Client: The site on this DUF5067 domain-containing protein from Bacilli mixes greasy side chains with acidic ones and exposed loop backbone. How does a minibinder cover the hydrophobic parts without leaving polar groups stripped of water and short of partners?

The target sequence: MATVKILSTEVLEPSKEYFREKPQLVFTYETTNDSKKPLNGTNVWIACFEATQEGTDTINKLEVGMTPQEEKYASYLEHQLDDIKPGGTAKGIMAYDIEDPKAVVTLKATQGLAGKELGEKKIELQ

The starting binder, 85 residues long: QKGELKFIRKFKIKIKKRYRKQMKKVDSDEDREEVYIVFATIMKVPKDKKSIEKVLDKLYRKYKSSGDSEAALEFLDELYKELLQ

Predicted starting complex, target first:
Amino acid sequence: MATVKILSTEVLEPSKEYFREKPQLVFTYETTNDSKKPLNGTNVWIACFEATQEGTDTINKLEVGMTPQEEKYASYLEHQLDDIKPGGTAKGIMAYDIEDPKAVVTLKATQGLAGKELGEKKIELQ
Amino acid sequence: QKGELKFIRKFKIKIKKRYRKQMKKVDSDEDREEVYIVFATIMKVPKDKKSIEKVLDKLYRKYKSSGDSEAALEFLDELYKELLQ
């Protein structure tokens, strides 16, 4: 009932100015509401995506970090928590704190929290 | 608004600690997912106290009315306590 288009994928370095203690993997995206009811793009992303890194003995989920505050991201913050009208589109941004900057990140997509797996994307950090 | 950023940084450090504590208590995958949703949503809120209050109120009303997760309501109560300090 929603379409998510990833617009960019970036790795941001730590920054004292922006209170970033760890590198972050940052996705900018658009959510289109294909349903007949209002939708929140942030809820769609959280329900549909999971980011992990493979450790030696475990698969480690990346923790959501503080949203980047650099000016270039301001437009993605503006409406990301607002309801999207049927047929409407809104931008959003999701940042994950990176634990191992040398490990591949897997972004897994599903049809919802308990839904069908739709695919995976491997993201090289270096 | 540098003073506001300092408050938000301190607040988000505190909610990370509360989140980890709550996740240790939760026994079901459903409750873990709902607590995660609350945590992830709050981490995405812009850098001012009023915006955080609005999102907490919205989330609280959602879980209070639906009854979907007592664990999420407990976590939200802890977040209100941190915000009021």
């Amino acid at each position: 009932m929603a379409t998510v288009k990833i617009l960019s994928t970036e790795v941001l370095e730590p920054s004292k100015e922006y209170f970033r203690e760890k590198p972050q993997l940052v996705f900018t995206y658009e959510t289109t509401n294909d349903s007949k009811k209002p939708l929140n793009g942030t809820n769609v992303w959280i329900a549909c995506f999971e980011a992990t890194q493979e450790g030696t003995d475990t698969i480690n989920k990346l923790e959501v970090g503080m949203t980047p505050q650099e000016e270039k991201y301001a437009s993605y913050l503006e409406h990301q928590l607002d309801d999207i009208k049927p047929g409407g589109t809104a931008k959003g941004i999701m940042a994950y704190d990176i634990e191992d900057p040398k490990a591949v990140v897997t972004l897994k997509a599903t049809q919802g929290l308990a839904g069908k797996e739709l695919g995976e994307k491997k993201i090289e950090l270096q | 608004q540098k003073g506001e950023l300092k408050f938000i940084r301190k607040f988000k450090i505190k909610i990370k600690k509360r989140y980890r504590k709550q996740m240790k208590k939760v026994d079901s995958d459903e409750d873990r997912e709902e607590v995660y949703i609350v945590f992830a949503t709050i981490m995405k809120v812009p850098k001012d106290k009023k915006s955080i209050e609005k999102v907490l109120d919205k989330l609280y009303r959602k879980y209070k009315s639906s009854g979907d997760s007592e664990a999420a309501l407990e976590f939200l109560d802890e977040l209100y306590k941190e915000l009021l300090q």

Consultant: Every structure and outcome here is computed, and none is measured. At the start, the binder's second helix makes most of the contacts: its E33 rests on target L113, its Y36 and A40 on I46, and its M43 on V64 and G65, while its K44 hydrogen-bonds to several target groups. From the first helix, binder R9, K16 and R20 pair with target E21, D97 and E63, respectively. Each step alters the best design so far, which we can call the template.

Client: Would K16→R/E33→K/P46→V/V55→I be expected to strengthen how the binder grips the target?

Consultant: No, the predicted grip is far weaker. In the template, binder K16 pairs with target D97 and E33 leans on target L113, while P46 and V55 make little or no contact. The variant cannot be placed reliably on the target, so the contacts cannot tell us which substitution does the damage. We keep the starting design.

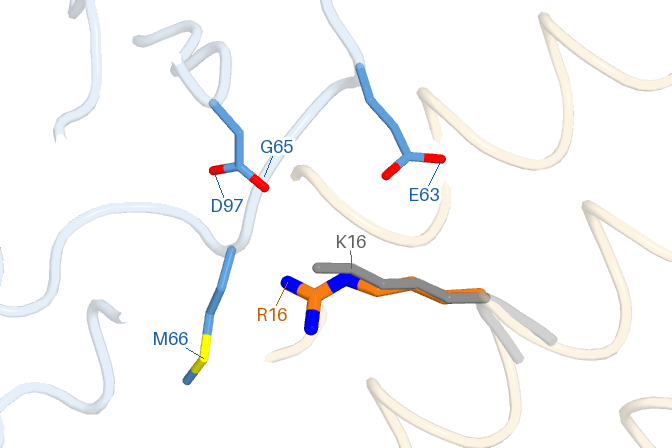
Binder K16→R, laid onto the template's pose near target E63, M66 and D97, with the old side chain gray, the new one orange and target residues blue. Here and below, any dashes link polar atoms that lie close in one sampled model; the text counts only contacts that most of the models share.

Client: Does M43→K improve predicted binding, or is it a liability?

Consultant: It improves predicted binding and becomes the template. Methionine only lies against target V64 and G65. Lysine still touches V64, but also hydrogen-bonds to its backbone and forms a salt bridge with target E63. A long chain with a positive tip plausibly suits a spot where carbon, backbone and an acid meet. The pose shifts too: binder K16 switches from target D97 to E63, R20 loses its bridge, and D29 and E33 reach target A114 and A47, respectively.

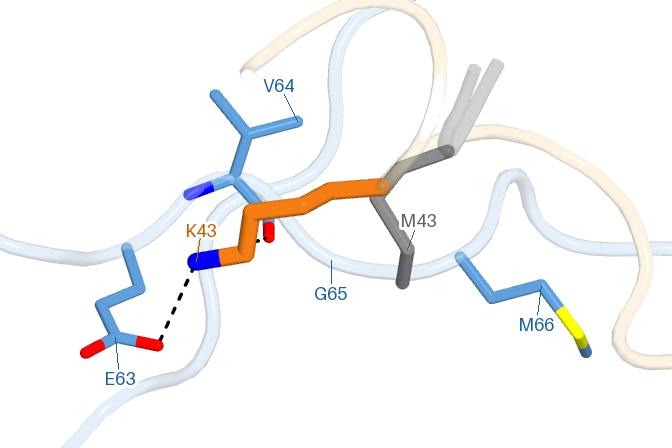
Binder M43→K beside target E63, V64, G65 and M66.

Client: Explain whether E33→D gains or loses modelled affinity compared with the template.

Consultant: It loses modelled affinity, so E33 stays. Glutamate reaches from the second helix to target A47 and L113, whereas aspartate holds no lasting contact, and binder D29 also leaves target A114. The charge is unchanged, which suggests that the shorter reach is the trouble.

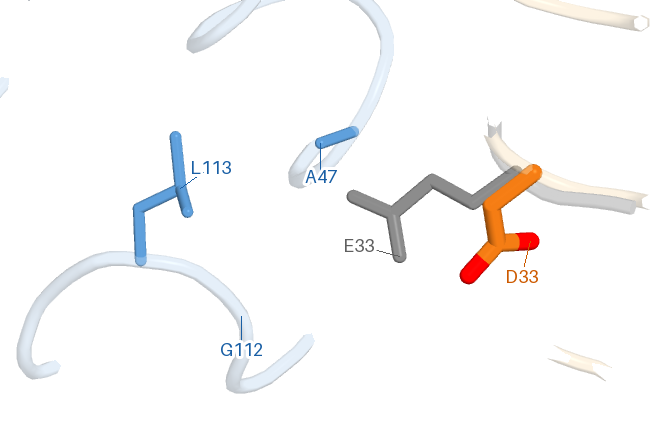
Binder E33→D with target A47, G112 and L113.

Client: Would R32→K/K43→R/P46→M/K47→Y tighten the predicted grip?

Consultant: Yes, predicted binding strengthens, and all four substitutions carry forward. Binder R43 keeps lysine's links to target E63 and V64 and adds a salt bridge to D97, as its broad guanidinium group allows. In the following loop, binder Y47 retains the contact with target M66 and also lies against Q69, hydrogen-bonding to it. Binder M46 gives up proline's contact with Q69 and only grazes M66, K32 has no stable partner, and E33 loses target A47. R43 and Y47 look the likeliest contributors, but this step isolates neither.

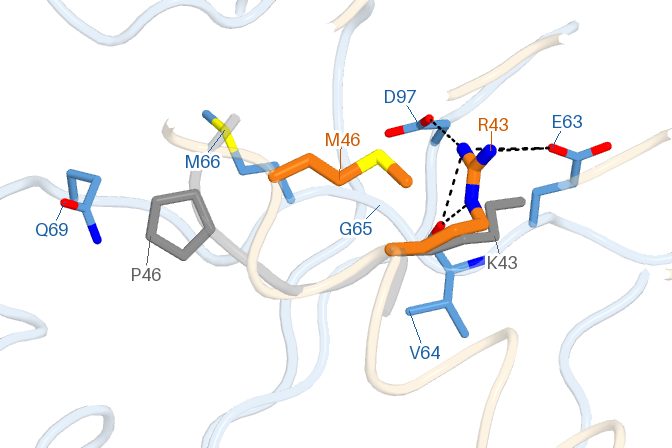
Binder K43→R/P46→M among target E63, V64, M66, Q69 and D97.

Client: Is K44→E predicted to help, or is it a liability?

Consultant: It's a severe liability in the prediction, and the template stands. Binder K44, on the second helix, sits among target T42, V64 and M94 and hydrogen-bonds to T67, Q80 and the backbone of I93. With glutamate, no dependable bound arrangement emerges. A carboxylate cannot donate hydrogen bonds as lysine's ammonium group does, so it probably mismatches the oxygen atoms in this pocket.

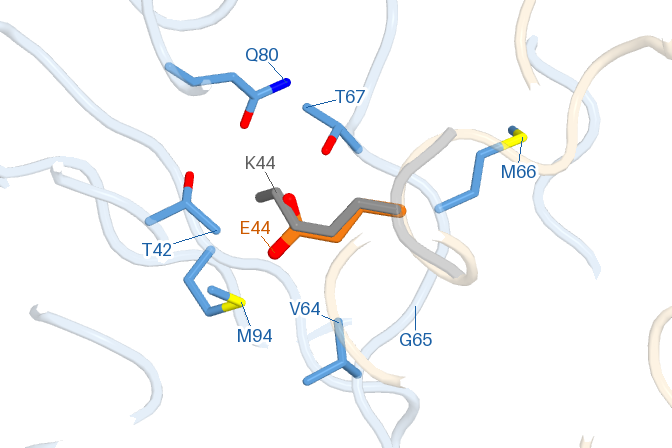
Binder K44→E, overlaid on the template's pose, with target T42, V64, T67, Q80 and M94.

Client: Does E33→I/Y36→W/I37→V/R43→K gain or lose computed affinity?

Consultant: It loses computed affinity and is set aside. Binder I33 still touches target L113, and V37 still touches target I46. However, W36 meets only I46, where tyrosine also reaches target K61 and L113. Binder K43 keeps just the bridge to target E63, and Y47 loses its hydrogen bond to target Q69. These losses may add up, though no single substitution can be blamed.

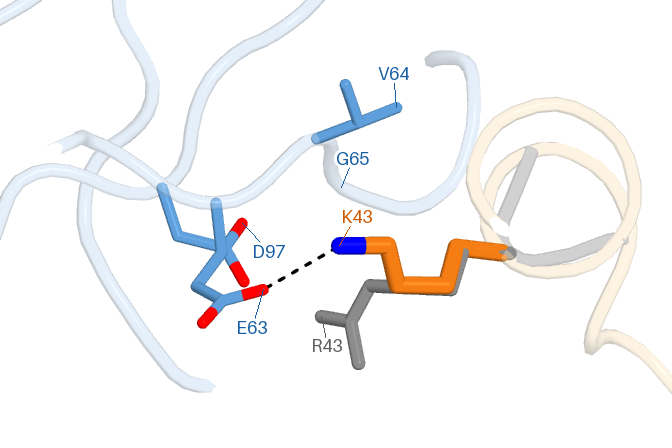
Binder R43→K facing target E63, V64, G65 and D97.

Client: Would R9→H/Y36→L/K44→Y/Y47→H give a stronger modelled hold?

Consultant: No, the modelled hold weakens sharply, so none is kept. All four binder positions have partners in the template: R9 has target E21, Y36 the patch around I46, K44 its pocket, and Y47 has M66 and Q69. The variant has no trustworthy pose to inspect. Losing K44 is a reasonable suspect given the glutamate result, but the others could contribute.

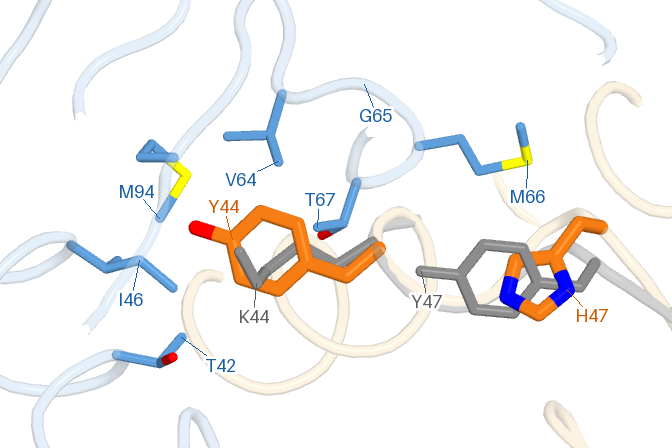
Binder K44→Y/Y47→H, placed on the template's pose, near target T42, V64, M66, T67 and M94.

Client: Does Y47→V benefit predicted binding, or harm it?

Consultant: It's a predicted liability, and tyrosine stays. Valine still touches target M66 but loses both the packing and the hydrogen bond with Q69, presumably because it is short and has no polar tip. A new hydrogen bond from binder E33 to the backbone of target L113 apparently fails to compensate.

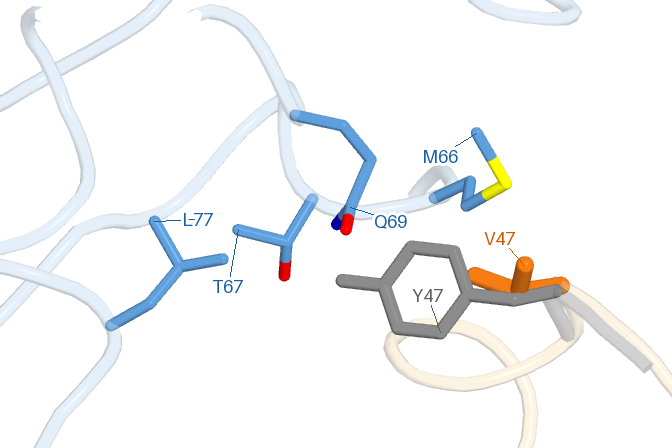
Binder Y47→V beside target M66, T67, Q69 and L77.

Client: Explain whether R43→F/K44→Q/M46→A/Y47→K gains or loses expected affinity.

Consultant: It loses a great deal of expected affinity, leaving the template unchanged. Binder F43 lies on target G65 and M66 but has no charge to offer E63 and D97. Binder Q44 keeps links to target T67, I93 and M94 while losing T42, V64 and Q80. In the binder's loop, A46 has no regular partner, and K47 trades target M66 and Q69 for L77. Shedding so many polar contacts together probably explains the drop.

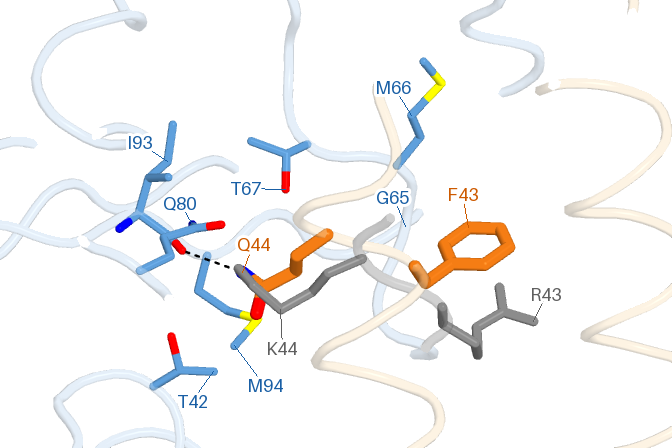
Binder R43→F/K44→Q with target G65, M66, T67, Q80, I93 and M94.

Client: Would D29→G/T41→N/R43→L/K62→M strengthen the computed grip?

Consultant: No, the computed grip is much weaker, and we keep the template. There, binder D29 touches target A114, T41 touches target L81, and K62 only brushes target N43. The variant finds no convincing placement, so any explanation is tentative. Leucine cannot reproduce the salt bridges of binder R43, and glycine may loosen the second helix.

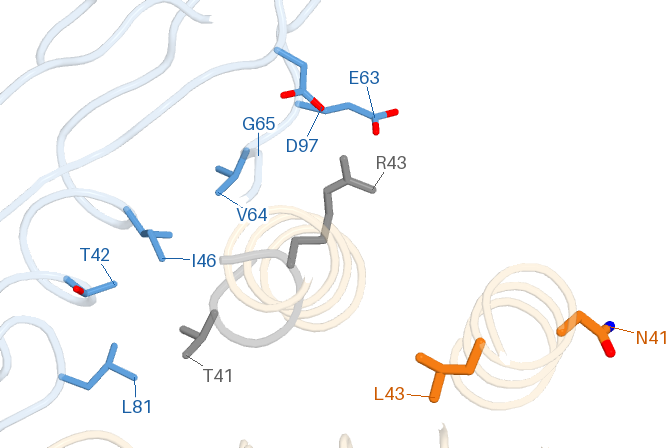
Binder T41→N/R43→L, superimposed on the template's pose, with target T42, E63, V64, L81 and D97.

Client: Does L5→E/Y36→F/K44→I/K62→Y improve modelled binding, or is it a liability?

Consultant: It's a major liability as modelled, and is dropped. Binder I44 keeps target V64 and the backbone-to-backbone bond with T67, but loses T42, Q80, I93 and M94. A short, branched hydrocarbon seems unable to reach or satisfy that pocket. Binder F36 also loses target K61, while E5 and Y62 make no persistent contact. Binder T41 gains a hydrogen bond to target N43. Position 44 is the likeliest cause, although it does not change alone.

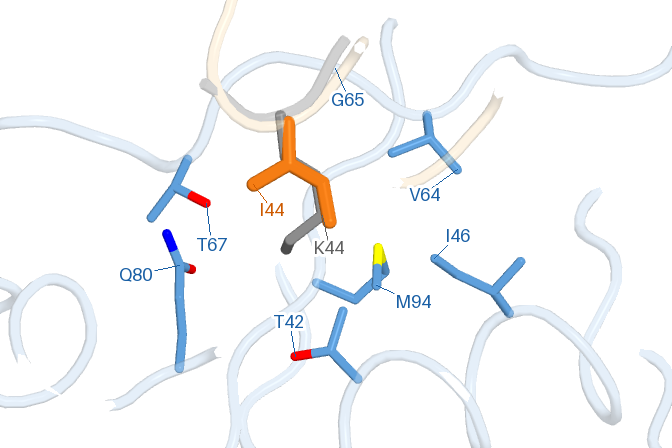
Binder K44→I amid target T42, V64, T67, Q80 and M94.

Client: Does T41→Q gain or lose predicted affinity against the template?

Consultant: Neither; predicted affinity is roughly conserved, and T41 stays. Threonine, on the second helix, rests against target L81. Glutamine instead touches target T42 and hydrogen-bonds to N40 and N43, natural partners for an amide. Meanwhile binder A40 loses target I46 and binder K44 loses target M94, so the gains and losses may cancel.

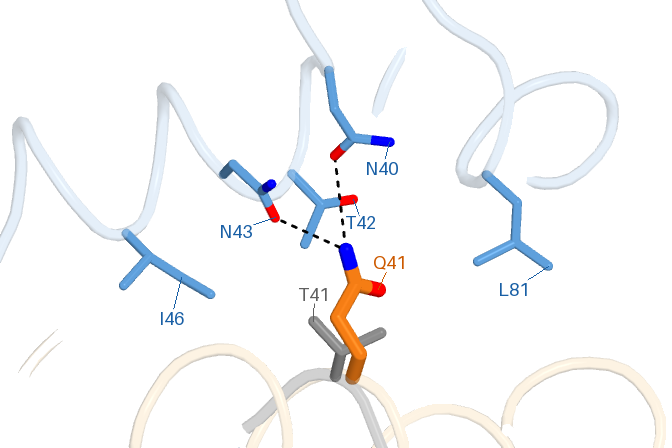
Binder T41→Q near target N40, T42, N43 and L81.

Client: Would R9→H/E33→V/Y47→V/K58→V be expected to firm up the grip?

Consultant: No, the expected grip weakens, so the template holds. Binder H9 loses the bridge to target E21, V47 again loses target Q69, and V58 loses target L81 and D82. Binder V33 keeps touching target L113. Since Y47→V is unfavorable alone, it may account for the decline without the other lost contacts mattering much.

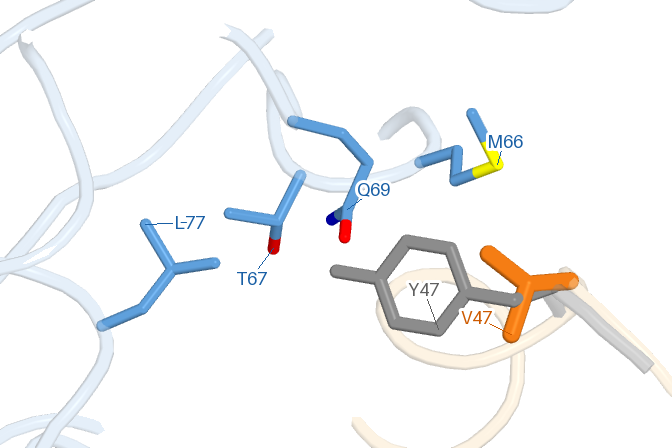
Binder Y47→V shown with target M66, T67, Q69 and L77.

Client: Is K12→H a predicted improvement or a liability?

Consultant: It's a predicted liability, and we retain K12. This first-helix lysine only skims target E21. Histidine settles against target M66, while elsewhere binder K58 loses its bridge to target D82. These contacts do not clearly explain the result.

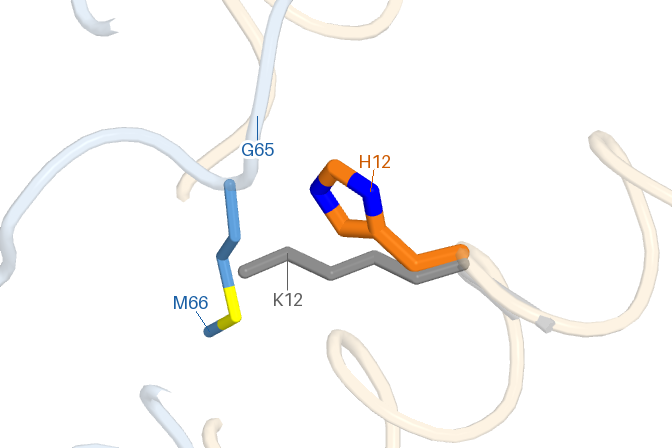
Binder K12→H by target G65 and M66, with the old binder laid onto the new pose.

Client: Explain whether K44→W gains or loses computed affinity.

Consultant: It loses computed affinity heavily, so lysine stays. Tryptophan makes broad contact with target T42, V64, T67, Q80, L81 and M94, and still hydrogen-bonds to Q80. Yet the bond to the backbone of target I93 disappears, binder I37 leaves target I46, and binder Y47 loses its hydrogen bond to target Q69. The bulky ring may occupy the pocket at the expense of lysine's charge and the surrounding fit.

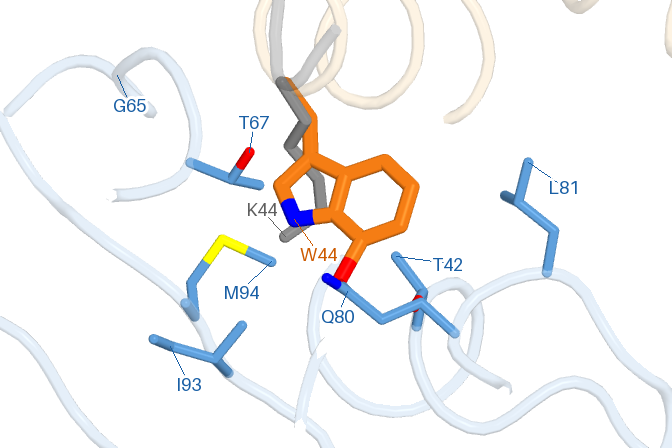
Binder K44→W among target T42, T67, Q80, L81, I93 and M94.

Client: Would K58→N strengthen the modelled grip?

Consultant: Yes, modelled binding strengthens, and this becomes the template. Binder K58, on the third helix, bridges to target D82 and hydrogen-bonds to the backbone of L81, while asparagine keeps no steady partner. Elsewhere, binder E33 gains a hydrogen bond to the backbone of target L113, and K44 loses a bond to target T67, though its backbone bonds there persist. The contacts offer no clear reason for the gain, but they do show that a salt bridge can be dispensable.

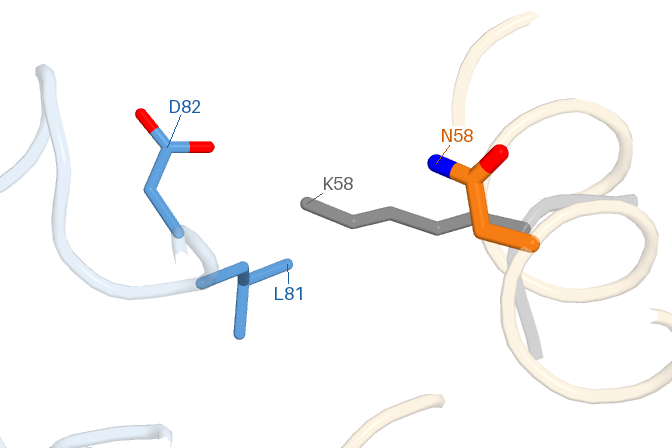
Binder K58→N beside target L81 and D82.

Client: Which design comes out best overall?

Consultant: The one carrying R32→K/M43→R/P46→M/K47→Y/K58→N relative to the start. Its predicted binding is far better, and its interface is modelled with confidence.

Its sequence: QKGELKFIRKFKIKIKKRYRKQMKKVDSDEDKEEVYIVFATIRKVMYDKKSIEKVLDNLYRKYKSSGDSEAALEFLDELYKELLQ

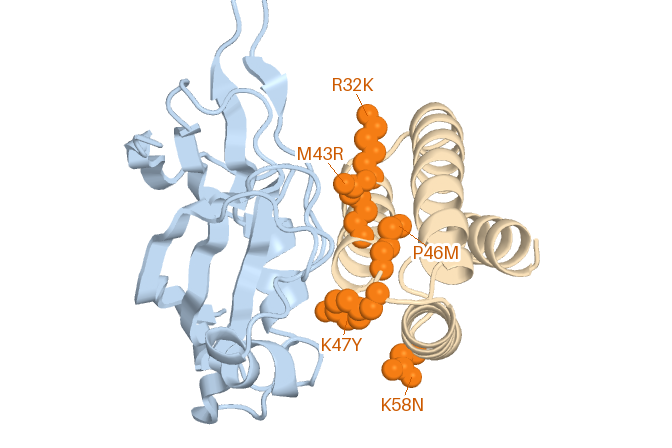
The whole final complex, with the target pale blue, the binder pale orange and side chains that differ from the start as orange spheres.

Client: So what does this target want from a binder?

Consultant: The predictions favor a helix presenting two long, positive side chains next to each other. At binder position 44, lysine threads past target T42, V64 and M94 to hydrogen-bond with Q80 and the I93 backbone. At position 43, lysine beats methionine, and the best design has arginine spanning target E63 and D97.

Around that pair, they favor binder Y47 against target M66 and Q69, binder Y36, I37 and A40 over target I46, and enough length at position 33 to reach target L113. Binder R9 and K16 add salt bridges to target E21 and E63. Position 41 accepts threonine or glutamine, and position 58 does better with asparagine than lysine.

They argue against aspartate at 33, valine at 47 and histidine at 12. Hydrophobic residues at 43 also look poor, though phenylalanine and leucine appear only alongside other substitutions. Above all, they favor keeping K44, since every variant that replaces it, whether with an acid, an amide, a branched chain or an aromatic ring, is predicted to bind far worse.